The binder covers a patch of Staphylococcus thiamine monophosphate synthase made mostly of loops, with a few residues from strands and helices. The surface mixes nonpolar side chains with charged and polar ones, and leaves some backbone exposed.

Target sequence: MIIAVTPYELLTDQHIQRLNMIEPQIDGVLLRTPMTQLSLIEWLHALLQDEFPKSKVIIHTDITLAKRMGIQRLHFKEGDKQAFHLKETHPSYSVSMSVHHVESIIKAREHQLDFGLFGHVFPSASKQGKPPRTNAEVCAALSEQFPLIAIGGIDQHTVTQVNPKFIGMACIRSAFNIPIQVFDEMVQKWKMNKER

The binder is a nanobody, with this starting sequence: QWQLVESGGGLVQAGGSLRLSCTASGFISDFAQVGWYRQTAGNEREWVAFILGLDIARYADSVKGRFTISRDNAKNTVYLQMNSLKPEDTAVYYCAANRPFLGTRSAGYMDYWGQGTPVTVSS

This is the structural model for those sequences.
Amino acid sequence: MIIAVTPYELLTDQHIQRLNMIEPQIDGVLLRTPMTQLSLIEWLHALLQDEFPKSKVIIHTDITLAKRMGIQRLHFKEGDKQAFHLKETHPSYSVSMSVHHVESIIKAREHQLDFGLFGHVFPSASKQGKPPRTNAEVCAALSEQFPLIAIGGIDQHTVTQVNPKFIGMACIRSAFNIPIQVFDEMVQKWKMNKER
Amino acid sequence: QWQLVESGGGLVQAGGSLRLSCTASGFISDFAQVGWYRQTAGNEREWVAFILGLDIARYADSVKGRFTISRDNAKNTVYLQMNSLKPEDTAVYYCAANRPFLGTRSAGYMDYWGQGTPVTVSS
């Protein structure tokens, strides 16, 4: 699974154009944005009028928006109990959560969530001081028999180093802020590694 | 495109067992979602179980502890072992797949379907 995560900014027509270019190569777009609900609805109408598949849209947290737009894929921040309640009342929905600790992974599994975003797995150029997850931490997370998607620092150079037990990968900058040819190269490397 | 072929359905007494098989015409990657749905007359298809990879399996509450889903990559085959069968398990059973895994159990998200195999559990 390949998920494009929007940069945390106001979404524009340029994001729509980019999404239409990468759409054949991705399995979802996670809409992570500071936009108001009304502004995001307007942007979503424009995206869907441009024939972007509704089945590839993932709503962050806003259950009311997802229901209004007929979207059944939602993602939640770590520990958000709305995720657990939504999966209980609407088990046909795709419900995922950001997870940073084994305890959160176990809890997501016990509530039958569909997958977790686990990161950051490689150094991120976005200023930090924060080291990536160690191999021991990654192995411990992947041993919990819960579907995990790798996030953080994934590009055309690091994609071949993603642990093969991850069911997918997610990226922000590689999805939105690099040349299309480089994104396509990264996706091909991902697919080749998963078929080994 | 993948073709999914189910087998192993039939008539069985209550408390009995059946093993359903779903064989794909193409390679089933470790990251494909493959699952079983069932349908009774006049109702929508309901989710029964799915498997992702070799060791990640989930079940509907109505079948937990009685049904086991498993996968044999060498044979491109997914199995549903159905034990302690009840008359309520009577349905047409469908194998379905989505590539890649999308994490939903809704039938509307499944890309590939088998033709179904009928299971009848007599009391």

Numbering runs sequentially along each chain and follows no antibody scheme. All structures here are predictions, and every binding outcome is computed from them rather than measured.

At the start, the binder's CDR2 loop rests L52 and I56 against target P147, while R58 hydrogen-bonds to the backbone of target L113. CDR3 reaches from target F115 and I167, touched by binder F101, past target S92 and S94 to target Q72, touched by binder Y109. In CDR1, F31 meets target I167 and K194.

## Position 56

What does I56→L, in CDR2, do to the starting design?

Computed binding is about the same. Isoleucine lies against target Q145, F146 and P147, whereas leucine meets target Q14 in a different pose. Because the whole nanobody moves, this says little about how leucine suits the original spot. The starting sequence remains the working design.

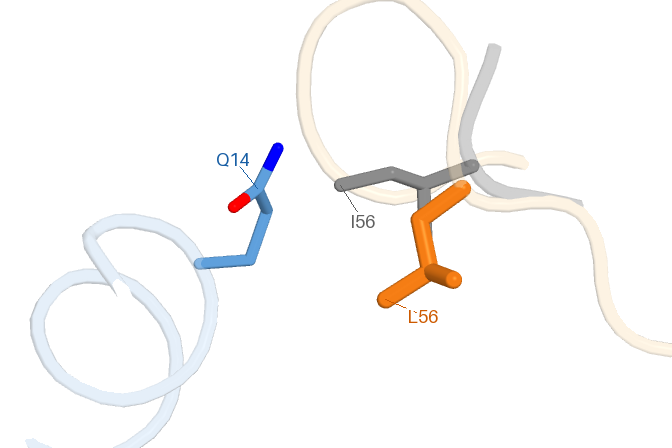
I56→L near target Q14, with the old binder laid onto the variant's pose, the old side chain in gray, the new in orange and the target in blue. These views use one predicted model apiece and draw its polar contacts as dashes; the discussion ignores those that don't recur across predictions.

## Position 105

How does the CDR3 mutation R105→L fare?

Predicted affinity is far higher. Arginine sits close to target K87, another positive charge. Leucine instead rests on target S92, and their backbones form a hydrogen bond. The pose shifts: binder L54 gains target F146 and P147, binder L52 and I56 lose P147 and Q145 respectively, and binder R58 approaches target K87. Removing the repulsion at 105 plausibly lets CDR3 settle closer. This variant becomes the working design.

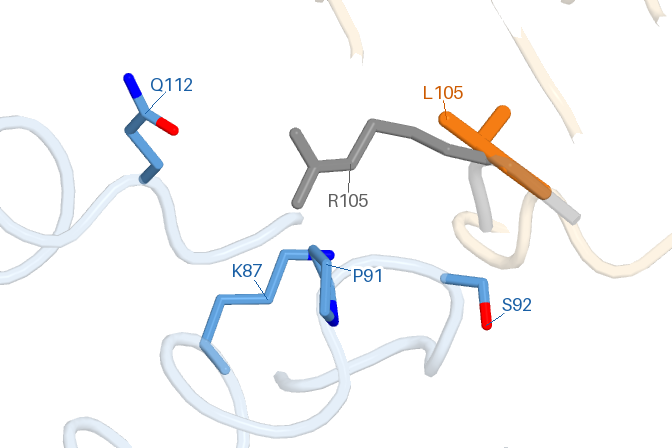
R105→L with target K87, P91, S92 and Q112.

## Positions 53 and 106

What follows from pairing G53→V in CDR2 with S106→E in CDR3?

The pair is favored by the calculation. Glycine has no steady partner, while valine reaches the nonpolar target residues P147 and I167. At 106, serine's hydrogen bond to target Q72 gives way to a glutamate that lies along target Q72, S92 and Y93 and bonds to S92. Binder Y109 gains a hydrogen bond to Q72, and binder R58 loses a salt bridge to target D114. Either mutation could be responsible, and both are carried forward.

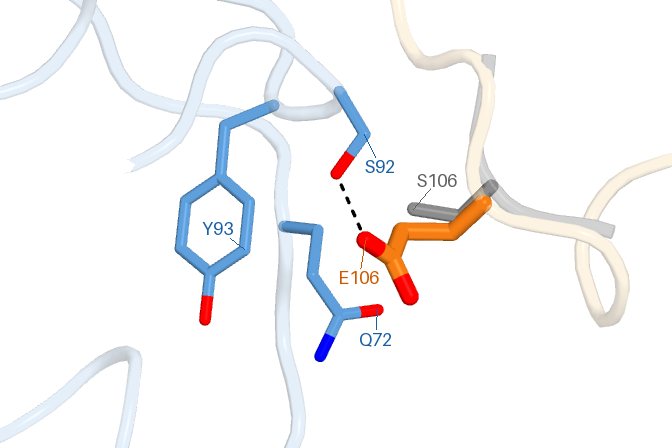
S106→E with target Q72, S92 and Y93.

## Positions 103 and 106

How does the working design respond to G103→N and E106→W, both in CDR3?

Computed binding goes down sharply. Glycine only grazes target S92, Y93, S94 and D114, and glutamate hydrogen-bonds to S92. The variant cannot be placed reliably on the target, so there are no new contacts to show which mutation does the harm. Neither is kept.

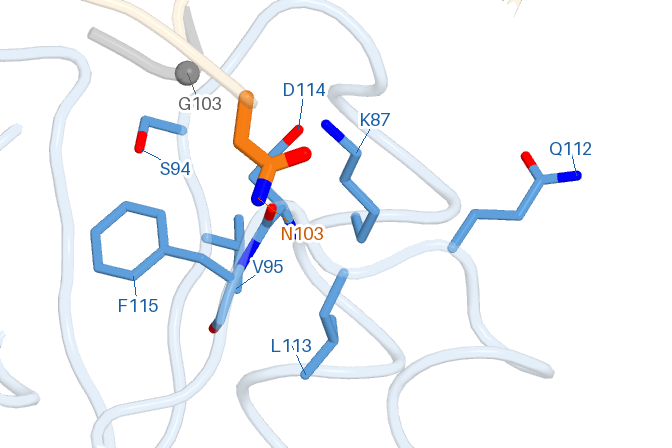
G103→N laid onto the working design's pose, near target K87, S94, D114 and F115.

## Positions 31, 57 and 104

What happens with one mutation in each CDR: F31→L, A57→T and T104→V?

This variant is a better predicted binder and becomes the working design. Positions 31 and 57 have no steady target contact just before or after the change. Threonine at 104 touches target R73 and S94 and hydrogen-bonds to the S92 backbone. Valine, similar in shape but nonpolar, keeps only R73, and binder L54 loses target I167. These contacts do not explain the gain, and no single mutation can be credited.

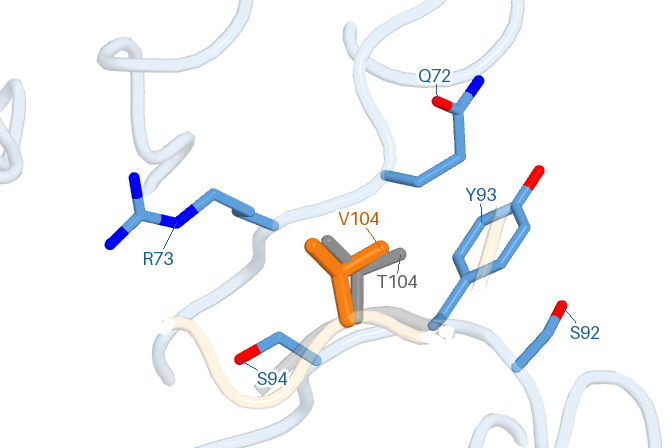
T104→V with target Q72, R73, S92, Y93 and S94.

## Position 102

What is the effect of L102→I in CDR3?

Predicted affinity is essentially unchanged. Both residues lean on target R73 and hydrogen-bond to target S94 through their backbone, a bond that needs no particular side chain. Binder V104 gains contact with S94 to no clear benefit, and the working design keeps leucine.

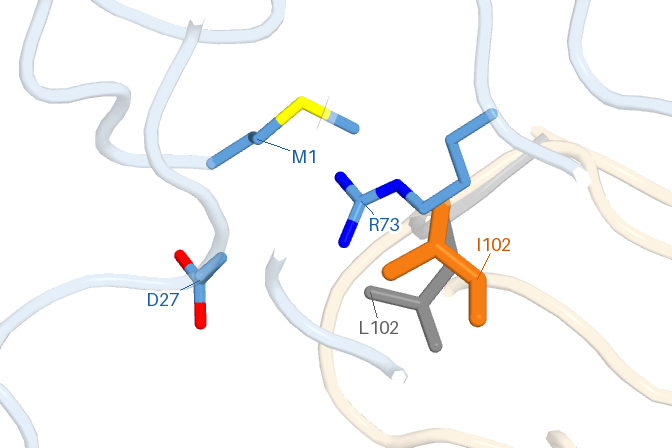
L102→I with target M1, D27 and R73.

## Positions 58 and 103

How do R58→S in CDR2 and G103→L in CDR3 perform together?

They underperform in silico by a wide margin. In the working design, R58 lies against target Q112 and hydrogen-bonds to its backbone, while G103 skims target K87, Y93, S94 and D114. The variant has no dependable pose. Serine may be too short to replace arginine, or leucine may disturb CDR3, but the two effects cannot be separated. Both mutations are dropped.

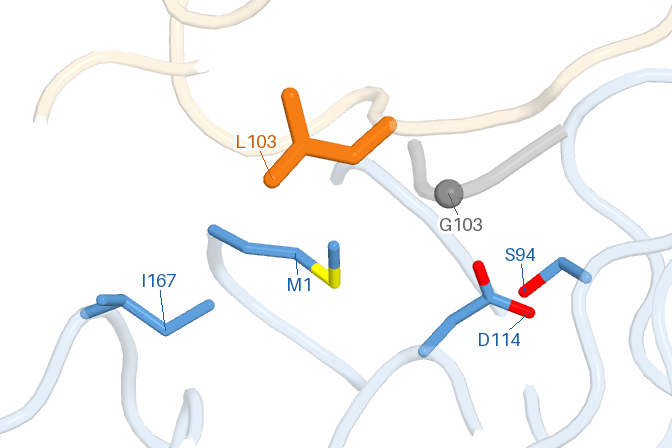
G103→L laid onto the working design's pose, near target M1, S94, D114 and I167.

## Positions 102 and 103

What if L102→I is combined with G103→F?

The result is a poorer predicted binder, and it is set aside. Isoleucine preserves the contacts with target R73 and S94 and is neutral alone, which points to phenylalanine. Where glycine hardly meets the target, the ring touches M1, S94, D114, F115 and I167. However, binder F101 loses target D114 and F115, and binder P100 loses target D27. The new ring seems to compete for a surface that F101 already uses.

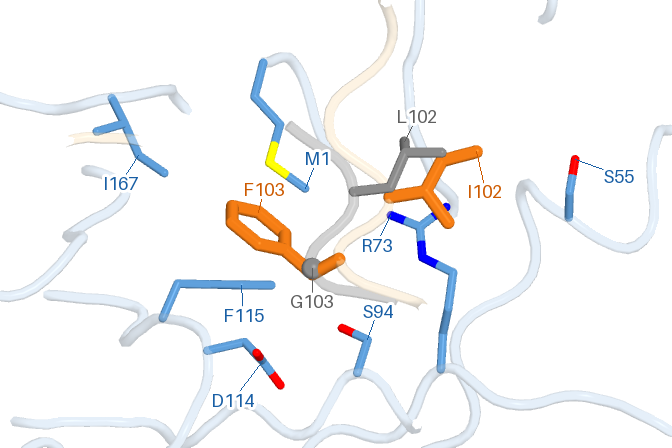
G103→F and L102→I with target M1, R73, S94, D114, F115 and I167.

## Position 58

What does R58→Y do by itself?

It is strongly disfavored by the calculation. Arginine holds target Q112 by packing and a hydrogen bond to its backbone, and with tyrosine no reliable pose emerges. A rigid ring probably cannot reproduce the reach of arginine's flexible, hydrogen-donating side chain. R58 stays, despite its nearness to the positive target K87.

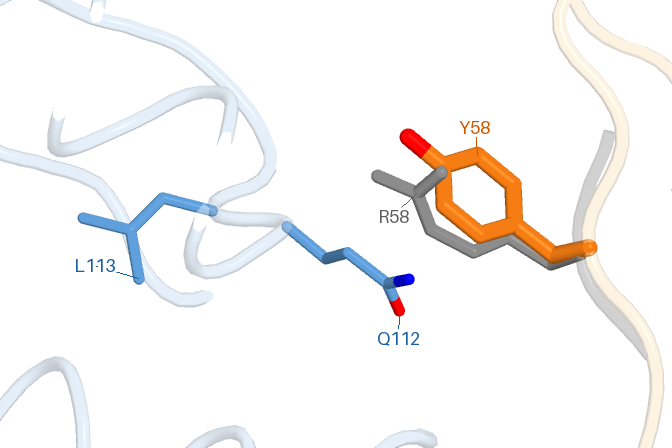
R58→Y laid onto the working design's pose, near target Q112 and L113.

## Methionine at 102

How does L102→M compare with the working design?

Computed binding holds level. Methionine keeps leucine's packing against target R73 and its backbone bond to target S94, while binder V104 picks up S94. Three differently shaped nonpolar side chains thus behave alike, suggesting that the exact shape matters little here. Leucine is retained.

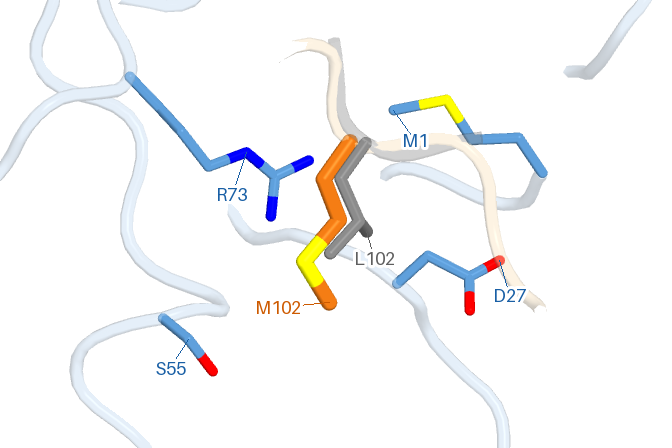
L102→M with target M1, D27, S55 and R73.

## Position 54

What comes of L54→W in CDR2?

Predicted affinity is lower. Tryptophan covers the same target residues as leucine: Q145, F146 and P147. Meanwhile, binder V53 loses target I167, and binder R58 no longer lies against target Q112. The bulkier ring may push its neighbors away from the surface without finding new partners of its own. The working design keeps L54.

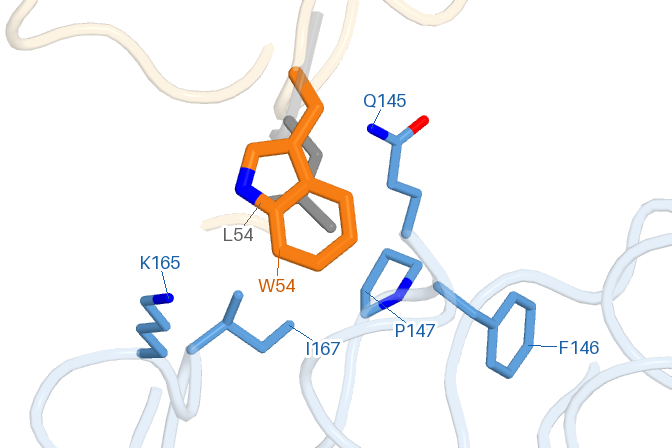
L54→W with target Q145, F146, P147, K165 and I167.

## Position 104

Where does V104→S leave the design?

Computed binding goes down steeply, so valine stays. Serine gives up valine's contact with target R73, touches target Q72, and hydrogen-bonds to both Q72 and the S92 backbone. Binder L102 gains target D114 and F115, but binder P100 loses target D27 and F101 loses D114. Threonine and valine both reach R73, so their branched shape may be what seats the loop. Extra hydrogen bonds need not compensate, since polar groups must shed water to make them.

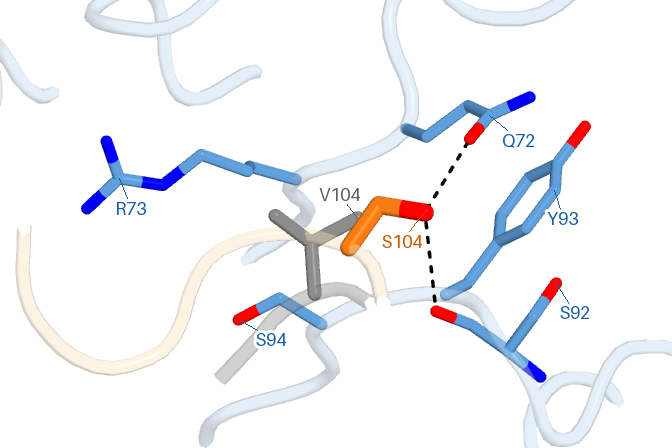
V104→S with target Q72, R73, S92, Y93 and S94.

## Positions 56, 58 and 104

How does a variant carrying I56→V, R58→L and V104→A fare?

It is a far poorer predicted binder. The original residues touch target P147, Q112 and R73 respectively, and the variant yields no trustworthy pose. All three side chains shrink, and leucine cannot donate arginine's hydrogen bond. The result agrees with the single mutations at 58 and 104 but gives no separate verdict on I56→V. None is carried forward.

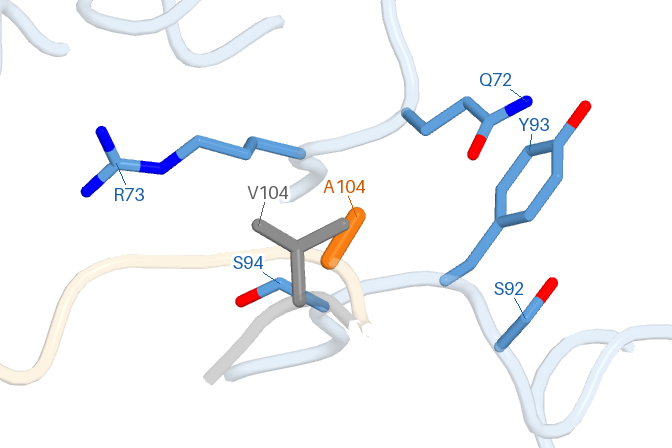
V104→A with target Q72, R73, S92, Y93 and S94.

## Positions 103 and 109

What happens when G103→T accompanies Y109→S in CDR3?

The calculation heavily disfavors the pair, and the working design stands. G103 makes only glancing contact, but Y109 spreads over target S55, Q72 and R73 and hydrogen-bonds to both the side chain and backbone of Q72. Serine is unlikely to span that area. Still, with two mutations and no reliable pose, the loss cannot be assigned to either.

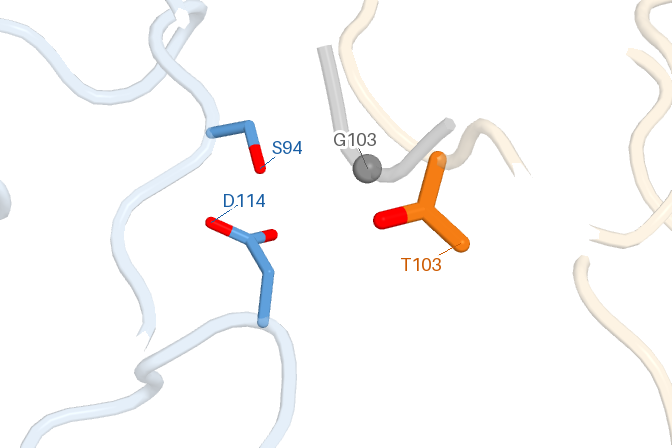
G103→T laid onto the working design's pose, near target S94 and D114.

## Position 103

What does G103→I do on its own?

Predicted affinity is much lower. In place of glycine's light touch, isoleucine presses on target D114 and P147 and makes backbone hydrogen bonds to target K87 and D114, but in a different pose. The original fit may depend on glycine's small size or its freedom to adopt unusual backbone angles. Size alone is an incomplete explanation, because the variant with the larger phenylalanine suffers less. Glycine is kept.

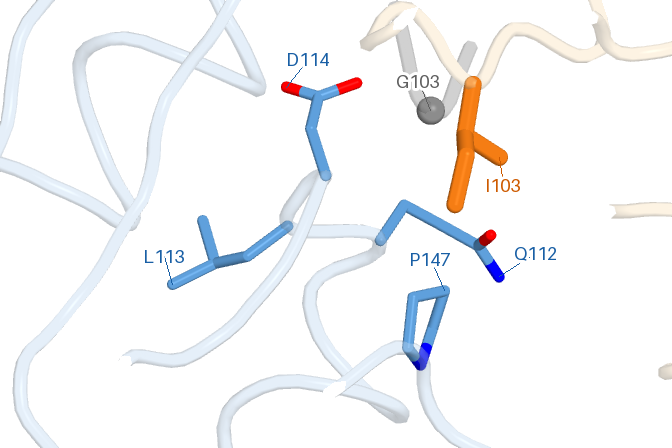
G103→I near target Q112, L113, D114 and P147, with the old binder laid onto the variant's pose.

## Positions 103, 106 and 109

What is the combined effect of G103→Q, E106→T and Y109→T?

The variant greatly underperforms in silico. It adds a side chain where glycine skims the surface, and shortens the residues that hydrogen-bond to target S92 and Q72. Any of these could matter, and the pose is too uncertain to supply new contacts. The working design is unchanged.

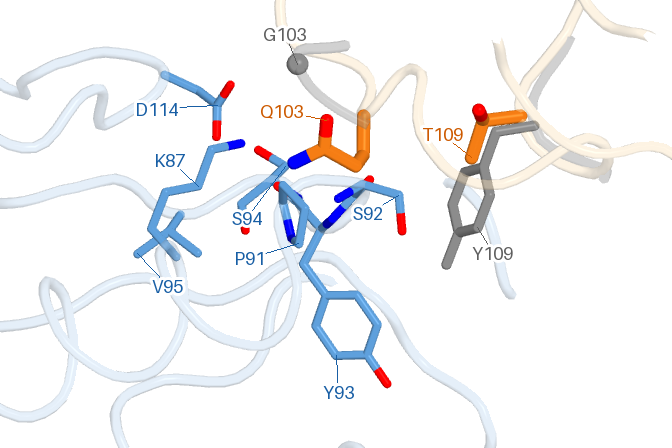
G103→Q and Y109→T laid onto the working design's pose, near target K87, S92, S94 and D114.

## Position 53

How does the design respond to V53→H in CDR2?

Computed binding goes down by a large amount, and valine is retained. Histidine touches target P147 and I167 just as valine does, while binder V104 gains target S94 and binder P100 loses target D27. These changes hardly explain so large a drop, though a polar ring plausibly suits two nonpolar partners less well than valine.

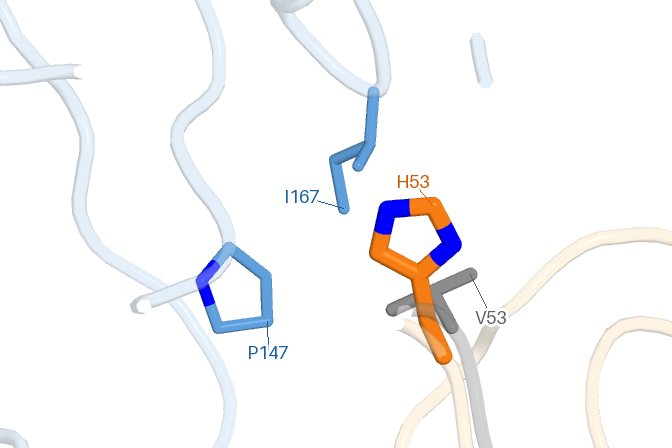
V53→H with target P147 and I167.

## What this target wants

The best design overall carries F31→L, G53→V, A57→T, T104→V, R105→L and S106→E. It is a far better predicted binder than the start, and its interface is modelled with confidence.

Its sequence is: QWQLVESGGGLVQAGGSLRLSCTASGFISDLAQVGWYRQTAGNEREWVAFILVLDITRYADSVKGRFTISRDNAKNTVYLQMNSLKPEDTAVYYCAANRPFLGVLEAGYMDYWGQGTPVTVSS

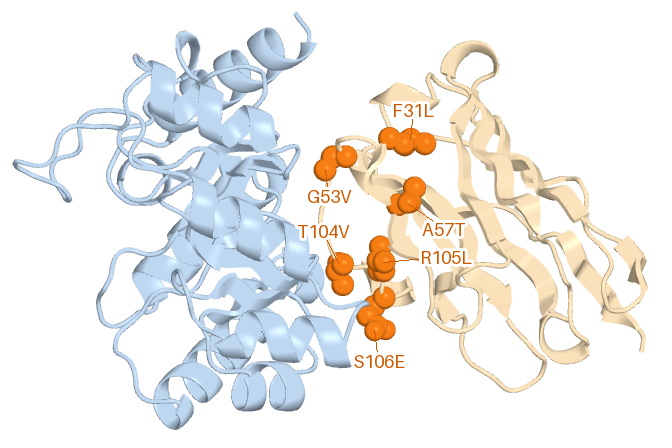
The whole final complex, with the target in pale blue, the binder in pale orange and the side chains that differ from the start as orange spheres.

In CDR2, the predictions favor modestly sized nonpolar side chains around target P147. Binder V53, L54 and I56 all touch it, with V53 extending to target I167 and L54 to target Q145 and F146. They also favor arginine at 58, which bonds to the backbone of target Q112. From the framework, W47 rests on target P91.

In CDR3, the favored design lays P100 on target D27 and F101 on target D114, F115 and I167. Position 102 bonds through its backbone to target S94 and accepts leucine, isoleucine or methionine. The calculation prefers glycine at 103, a branched residue such as valine at 104 against target R73, and uncharged leucine at 105, paired backbone to backbone with target S92. Binder E106 and Y109 hydrogen-bond to target S92 and Q72, though neither position is tested alone.

The predictions argue against a positive charge at 105 beside target K87, against large rings at 53, 54 or 58, against replacing G103, and against shrinking 104 to serine. On this surface, a mutation that adds contacts of its own can still be disfavored when its neighbors lose theirs.